Refining a minibinder against a Halostella DUF7344 protein

The target, a DUF7344 domain-containing protein from Halostella: MANDSGSPTVMCSEESDVSNVLDTTFELLARERRRTVLYCLRASDGQLSLSELADRVAEREAAESAPDDDQQETAISLSQVHLPKLADAGVIEYDRQEQLVEHEGDPFVETFLDWADKIEG

The starting design, a 66-residue minibinder with three helices: SDEEFEEFLNALSPPFQIGLLSMFIVILARRLRRVRSPEKRRRIERDIGRFSGYLRRAIRALEAAQ

Backbone model:
Amino acid sequence: MANDSGSPTVMCSEESDVSNVLDTTFELLARERRRTVLYCLRASDGQLSLSELADRVAEREAAESAPDDDQQETAISLSQVHLPKLADAGVIEYDRQEQLVEHEGDPFVETFLDWADKIEG
Amino acid sequence: SDEEFEEFLNALSPPFQIGLLSMFIVILARRLRRVRSPEKRRRIERDIGRFSGYLRRAIRALEAAQ
Repeated sequence: MANDSGSPTVMCSEESDVSNVLDTTFELLARERRRTVLYCLRASDGQLSLSELADRVAEREAAESAPDDDQQETAISLSQVHLPKLADAGVIEYDRQEQLVEHEGDPFVETFLDWADKIEG
Repeated sequence: SDEEFEEFLNALSPPFQIGLLSMFIVILARRLRRVRSPEKRRRIERDIGRFSGYLRRAIRALEAAQ
């Protein structure tokens, strides 16, 4: 039995790791499209396909008078950039094979999004 | 309400307060660019000022803890 001990998990309790987690979390949530993804997932009661999520994100962004990607462009951006980052941070589950996305229910992220949604108006 | 937000904020450690407040100020500043109603703009500006005050307080608290 061989164990690879090069994992950063053993070192996550260091003081520098706390600062990195905070920076990563707030960099992640500072991007408007990533917040929109989470708002759309919270509004659904379950998982969404990538196609369904891209439709809802594009629709919500168009309502805010932002410049438009079409829904294909949105789906590409989500699958290649935003969903992997959200999944790596543990904020969502993203199944690339099934193209399914599901919201995690982290209480801090939920409370943050409650206030962020009110601020974005 | 403002009191509810302050209770939520005060439950966080200073590093989390700083990160959250910085992000909310950015969000509000971007919203200010899109909003045309003078009354809504004034409310947003007031909130930016409030959150900036909270941010300075959180930074001082972090520095005092070190």

The site is a hydrophobic surface formed by target helices, including Phe26, Phe108, Phe112, Trp115 and Ile119, with charged Glu32, Arg35 and Glu120 at its edge. The binder lays its second helix across this surface, its first covers target Trp115, and its third touches target Ile119. All structures and shifts in binding here come from computation, with nothing measured. Each mutant is built from, and compared with, the best design so far, called the working design.

1. With isoleucine in place of Leu20 and arginine in place of Leu28, the binder's predicted affinity falls sharply. These second-helix leucines rest against target Phe26 and Phe112, and target Ile119, respectively. The mutant has no reliable modelled pose, but a charge beside a hydrophobic patch is a plausible cost.

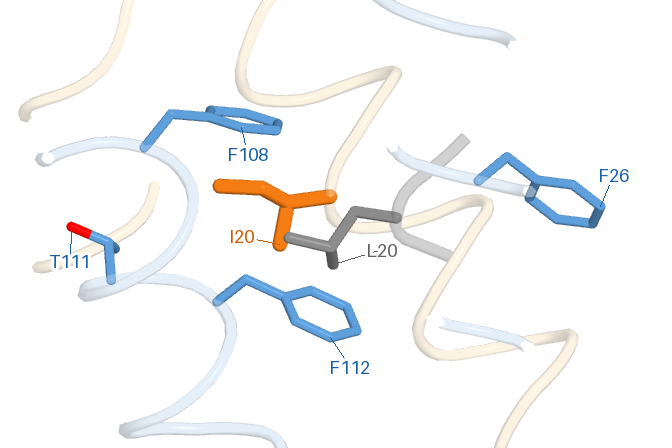
Binder Leu20 (gray) and the isoleucine replacing it (orange), with target Phe26, Phe108 and Phe112 (blue). Here and below, any dashes link polar atoms that lie close in one sampled model; the discussion ignores those that don't recur across predictions.

2. Glutamate in place of Phe8 and threonine in place of Ser52 bring a large predicted loss. Binder Phe8, in the first helix, lies against target Thr111 and Trp115, whereas Ser52 has no lasting contact. The mutant cannot be placed with confidence, and trading an aromatic ring for an acid seems the likelier cause.

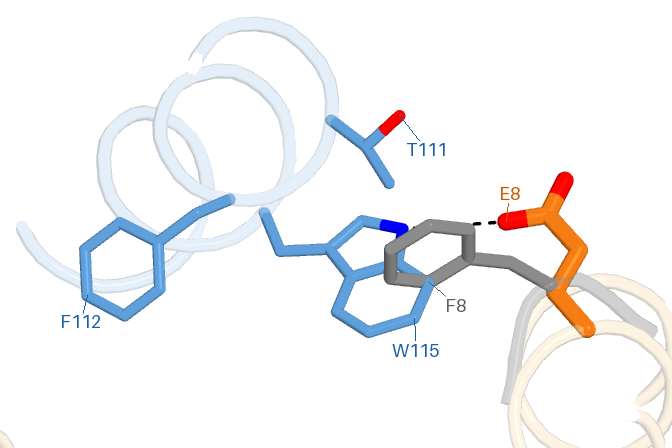
Glutamate replacing binder Phe8, near target Thr111, Phe112 and Trp115.

3. Leucine in place of Pro15, together with tryptophan in place of Leu20, is predicted to strengthen binding. Position 20 moves from target Phe26 and Phe112 to Phe108, Thr111 and Phe112, where a broad indole ring may fit better. Position 15 only grazes target Leu22 either way. Binder Arg31 also gains a salt bridge to target Glu64, while contacts from Glu4 to target Trp115 and Met23 to target Ala30 lapse. Both changes are kept.

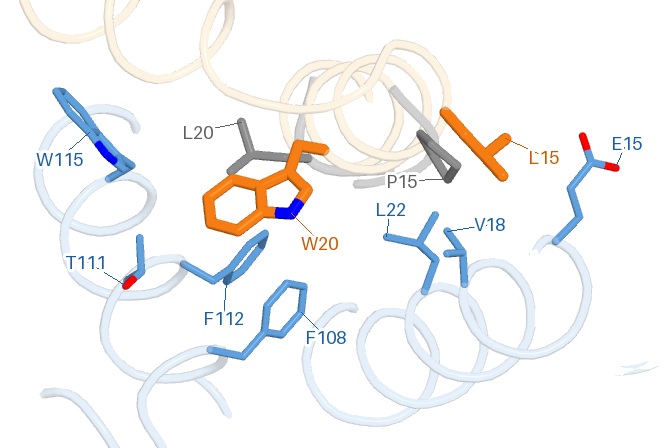
Tryptophan replacing binder Leu20 and leucine replacing Pro15, with target Leu22, Phe108, Thr111 and Phe112.

4. A mutant with glutamate in place of Phe8 and valine in place of Phe16 is predicted to bind worse. Glu8 hydrogen-bonds to target Trp115 but gives up the ring's packing. Phe16 covers target Val18, Leu22 and Phe108, while the shorter valine scarcely reaches Val18. Binder Arg31 also loses its salt bridge, and either change could be responsible.

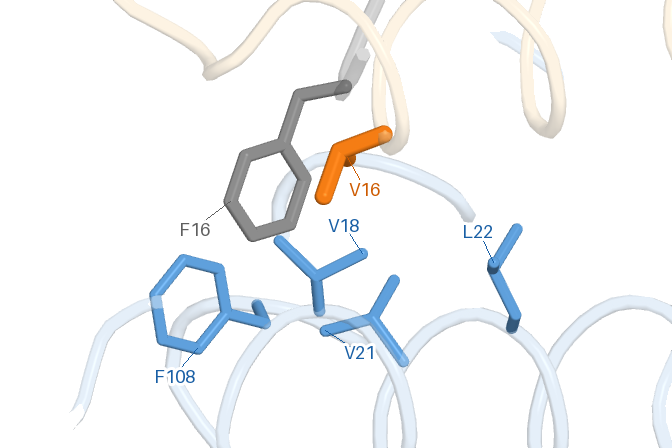
Valine replacing binder Phe16, near target Val18, Leu22 and Phe108.

5. With leucine in place of Met23 and phenylalanine in place of Val26, predicted affinity rises. Leu23 keeps methionine's contacts with target Phe26 and Phe112 and adds target Ala30. Where valine only brushes the target's Phe26, the binder's new ring settles against it and Ala30. Fuller coverage of this nonpolar patch probably outweighs a lost hydrogen bond from binder Arg30 to the target backbone. Both changes join the working design.

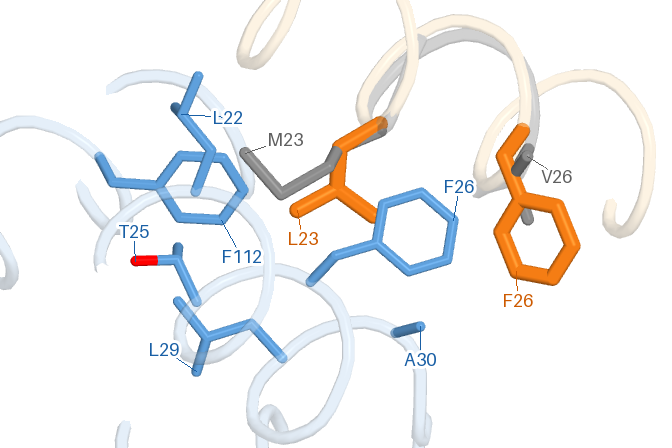
Leucine replacing binder Met23 and phenylalanine replacing Val26, with target Phe26, Ala30 and Phe112.

6. Lysine in place of Arg31 and arginine in place of Lys40 give a predicted gain. Lys31 drops arginine's hydrogen bond to the backbone of target Glu120 but forms salt bridges with target Glu32 and Glu64. Position 40, in the third helix and previously unengaged, also pairs with Glu64, and binder Phe5 reaches target Ile119. Net charge is unchanged, so the benefit may lie in where the charges sit. Both changes carry forward.

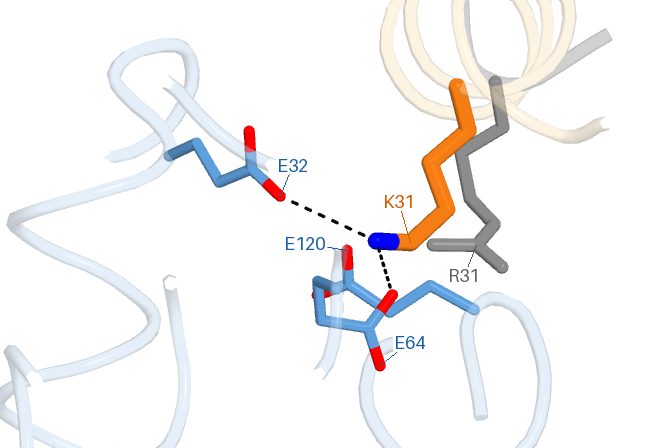
Lysine replacing binder Arg31, among target Glu32, Glu64 and Glu120.

7. This mutant has isoleucine in place of Leu23, methionine in place of Phe26, valine in place of Ile27 and alanine in place of Arg34, and its predicted affinity is much lower. The original residues cover target Phe26, Ala30, Phe112, Arg35 and Glu120 and supply a salt bridge to target Glu32. No dependable pose emerges, and the damage cannot be assigned to one change.

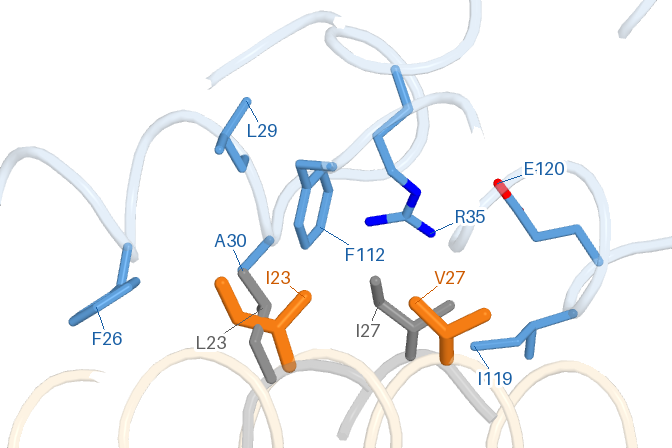
Isoleucine replacing binder Leu23 and valine replacing Ile27, with target Phe26, Arg35, Phe112 and Glu120.

8. Phenylalanine in place of Ser22 and valine in place of Ile27 are predicted to weaken binding greatly. Position 22 still only skims target Phe26, and Val27 still meets target Arg35 and Glu120. Elsewhere, binder Lys31 loses target Glu64 and binder Phe5 loses target Ile119. Valine, one carbon smaller, may fit less snugly, though the local contacts do not explain so large a drop.

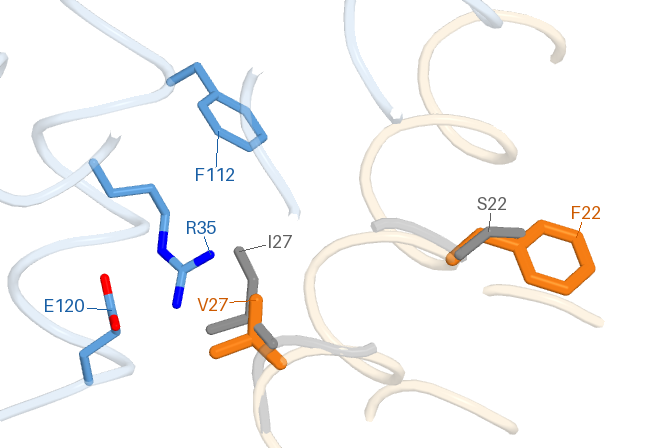
Valine replacing binder Ile27 and phenylalanine replacing Ser22, with target Arg35, Phe112 and Glu120.

9. Valine in place of Phe16 and glutamine in place of Ala65 leave predicted affinity about level. Val16 only lightly touches target Val18, Leu22 and Phe108, and position 65 stays off the interface. The ring at 16 thus looks dispensable, which points to Glu8 as the likelier problem in mutant 4. The working design stays as it is.

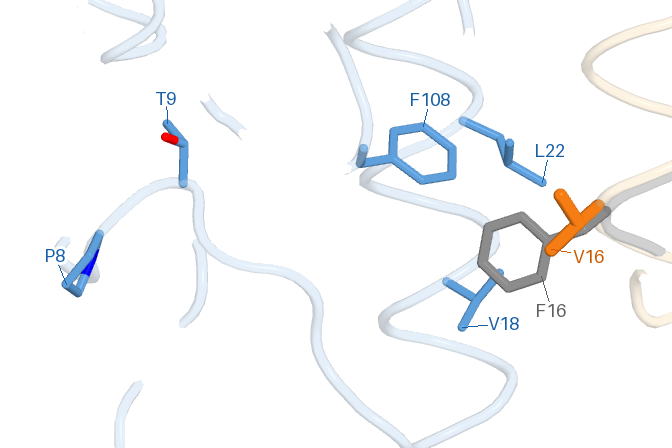
Valine replacing binder Phe16, beside target Val18, Leu22 and Phe108.

10. With asparagine in place of Ser1 and tyrosine in place of Leu23, the design is predicted to bind far worse. Position 1 hardly engages target Trp115 in either form. Tyr23 retains leucine's partners and adds hydrogen bonds to the backbone of target Leu29 and Ala30. The contacts do not account for the loss, though a bulky ring with a hydroxyl may be costly to bury here.

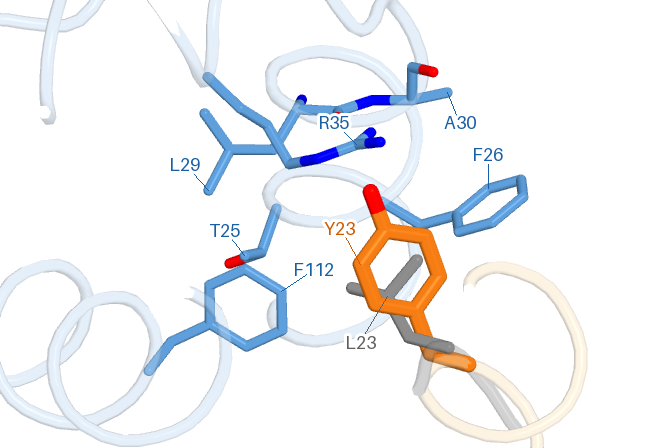
Tyrosine replacing binder Leu23, near target Phe26, Leu29, Ala30 and Phe112.

11. Leucine in place of Phe24 and alanine in place of Ile27 produce a steep predicted loss. Phe24 sits against target Phe112, Ala116 and Ile119, and Ile27 against target Arg35 and Glu120. Shrinking both probably hollows out the middle of the interface, although the mutant has no trustworthy pose to inspect.

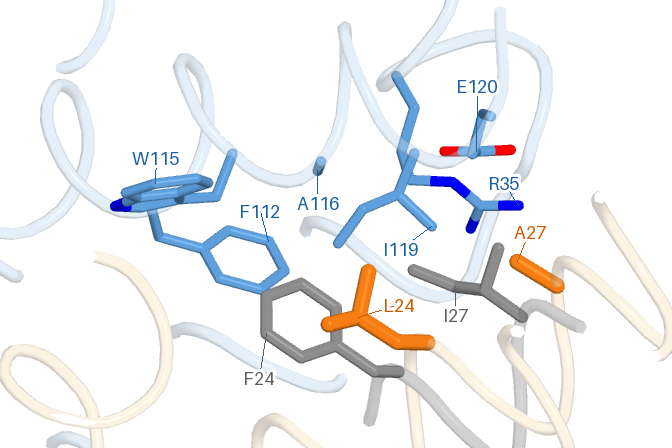
Leucine replacing binder Phe24 and alanine replacing Ile27, with target Arg35, Phe112, Ile119 and Glu120.

12. Lysine in place of Arg34 and aspartate in place of Ser37 make little difference to predicted binding. Lys34 loses a contact with target Ala66 but preserves the salt bridge to target Glu32, suggesting that either positive side chain serves. Position 37, in a loop, has no lasting partner. Neither change is adopted here.

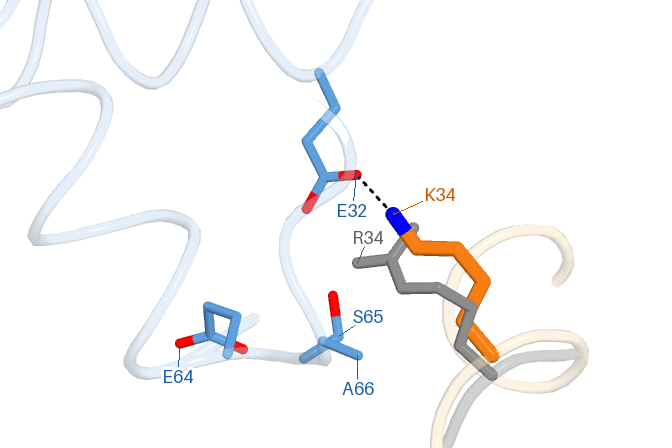
Lysine replacing binder Arg34, near target Glu32, Glu64 and Ala66.

13. With tyrosine in place of Ser1 and valine in place of Phe51, predicted affinity is far lower. Tyr1 gains packing against target Trp115, but Val51 cannot reach target Ile119 from the third helix as phenylalanine does. Binder Phe5 loses that residue too, so uncovering Ile119 may be the main cost.

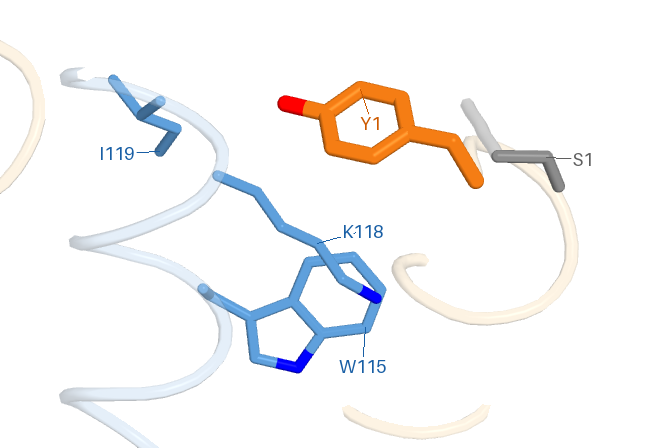
Tyrosine replacing binder Ser1, near target Trp115, Lys118 and Ile119.

14. Alanine in place of Ser22 and leucine in place of Phe24 are predicted to weaken binding. Position 22 remains at the fringe of target Phe26, and Leu24 keeps target Phe112, Ala116 and Ile119. With the same partners, the cause is unclear, but leucine may fill this space less completely than a ring.

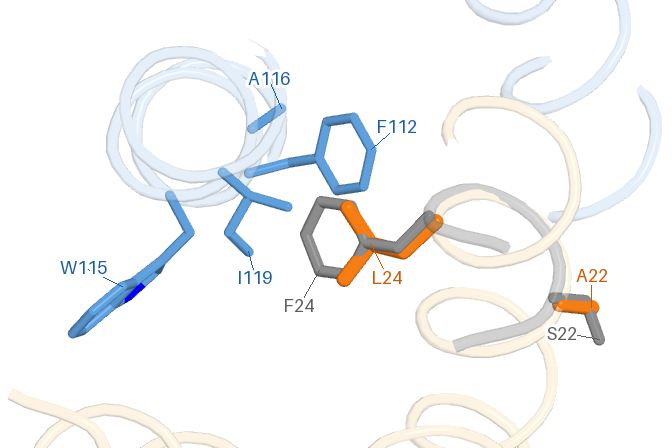
Leucine replacing binder Phe24 and alanine replacing Ser22, with target Phe112, Ala116 and Ile119.

15. Valine in place of Phe16, leucine in place of Trp20, valine in place of Phe26 and arginine in place of Ala29 lower predicted affinity. Val16 lets go of target Val18, Leu20 exchanges target Thr111 for the target's Phe26, and neither Val26 nor Arg29 holds a contact. The binder shifts, and its Lys31 loses target Glu64. Removing three aromatic rings likely leaves less surface buried.

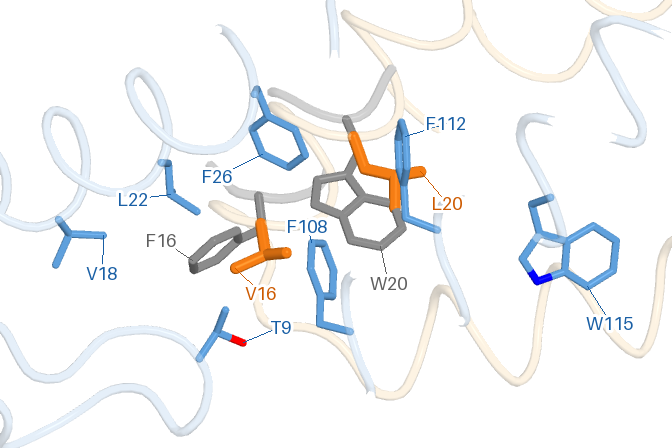
Leucine replacing binder Trp20 and valine replacing Phe16, with target Leu22, Phe26, Phe108 and Phe112.

16. A mutant with leucine in place of Phe8 and tyrosine in place of Phe26 is predicted to bind much worse. The original rings lie on target Thr111 and Trp115, and on target Phe26 and Ala30, respectively. The new pose is uncertain, so lost aromatic packing at 8 and an awkward hydroxyl at 26 both remain possible causes.

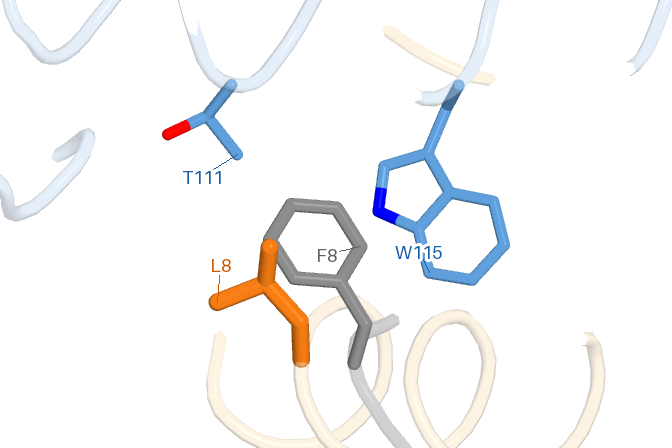
Leucine replacing binder Phe8, overlaid on the earlier design's pose beside target Thr111 and Trp115.

17. With tryptophan in place of Phe8 and glycine in place of Lys31, predicted affinity falls a long way. Trp8 maintains the contacts with target Thr111 and Trp115, whereas Gly31 forfeits the salt bridges to target Glu32 and Glu64. Glycine also tends to destabilize helices, making it the stronger suspect, though binder Phe5 slips off target Ile119 as well.

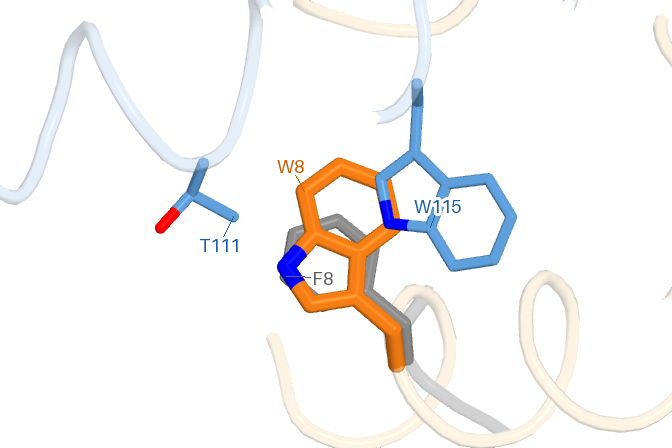
Tryptophan replacing binder Phe8, beside target Thr111 and Trp115.

18. Valine in place of Phe16, lysine in place of Arg34, threonine in place of Gly49 and tyrosine in place of Leu62 yield a predicted gain. Val16 retains only target Phe108, and Lys34 still pairs with target Glu32. Thr49 stays off the interface, while Tyr62 newly rests against target Glu15 and hydrogen-bonds to it. The first two changes appear in neutral mutants, so the third-helix pair may supply the benefit, although neither is tested alone. All four are kept.

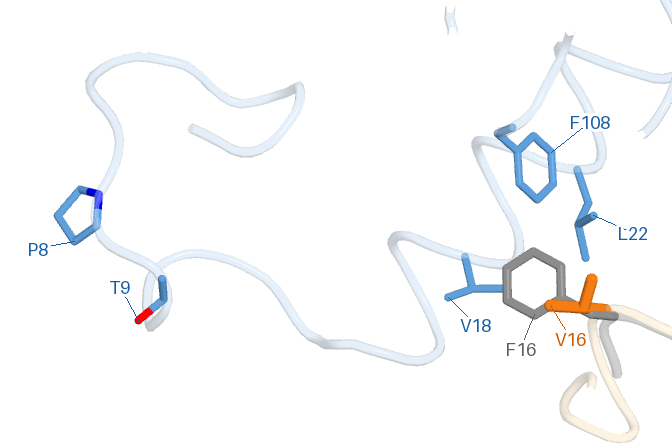
Valine replacing binder Phe16, with target Val18, Leu22 and Phe108.

19. With glutamate in place of Phe8 and alanine in place of Trp20, predicted affinity is lower. Glu8 again swaps packing for a hydrogen bond to target Trp115. Ala20 touches target Phe112 and Trp115 but loses Phe108 and Thr111, and binder Leu23 and Phe24 both come away from target Phe112. Thinner coverage of this aromatic patch probably explains the result.

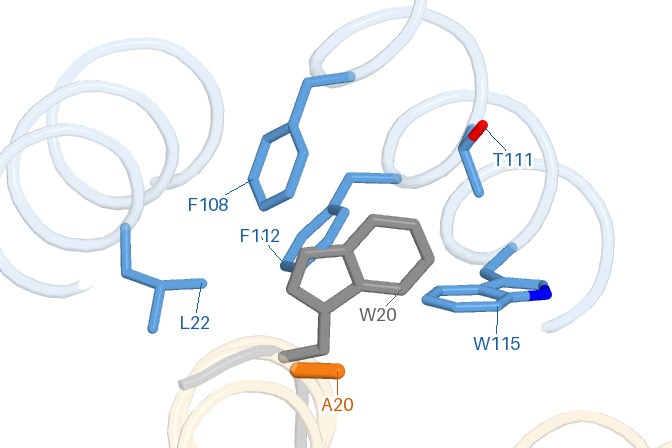
Alanine replacing binder Trp20, near target Phe108, Thr111, Phe112 and Trp115.

The best design overall is mutant 18, which also carries the changes from mutants 3, 5 and 6 and is predicted to bind far better than the start, with a confidently modelled interface.

Its sequence: SDEEFEEFLNALSPLVQIGWLSLFIFILARKLRKVRSPERRRRIERDITRFSGYLRRAIRAYEAAQ

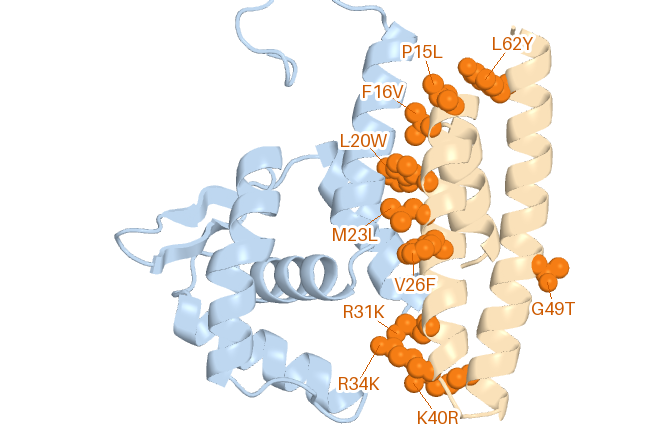
The final complex, with the target pale blue, the binder pale orange and side chains that differ from the start as orange spheres.

The predictions favor a binder with a broad, closely fitted hydrophobic face, though changes always come in groups, so each position's role is inferred. On the second helix, that means tryptophan at 20 against target Phe108 and Phe112, leucine at 23 and phenylalanine at 26 over target Phe26 and Ala30, phenylalanine at 24 by target Ala116, and isoleucine at 27 by target Arg35 and Glu120. Binder Phe8 covers target Trp115, while binder Phe5, Leu28 and Phe51 surround target Ile119.

At the edges, they favor positive side chains at binder positions 31 and 34, facing target Glu64 and Glu32, and perhaps tyrosine at 62 for target Glu15. Position 16 tolerates valine. They argue against putting charge at 8 or 28, shrinking 20, 24, 27 or 51, introducing tyrosine at 23 or 26, and placing glycine at 31. On this nonpolar surface, an added hydrogen bond appears to be a poor substitute for well-fitted packing.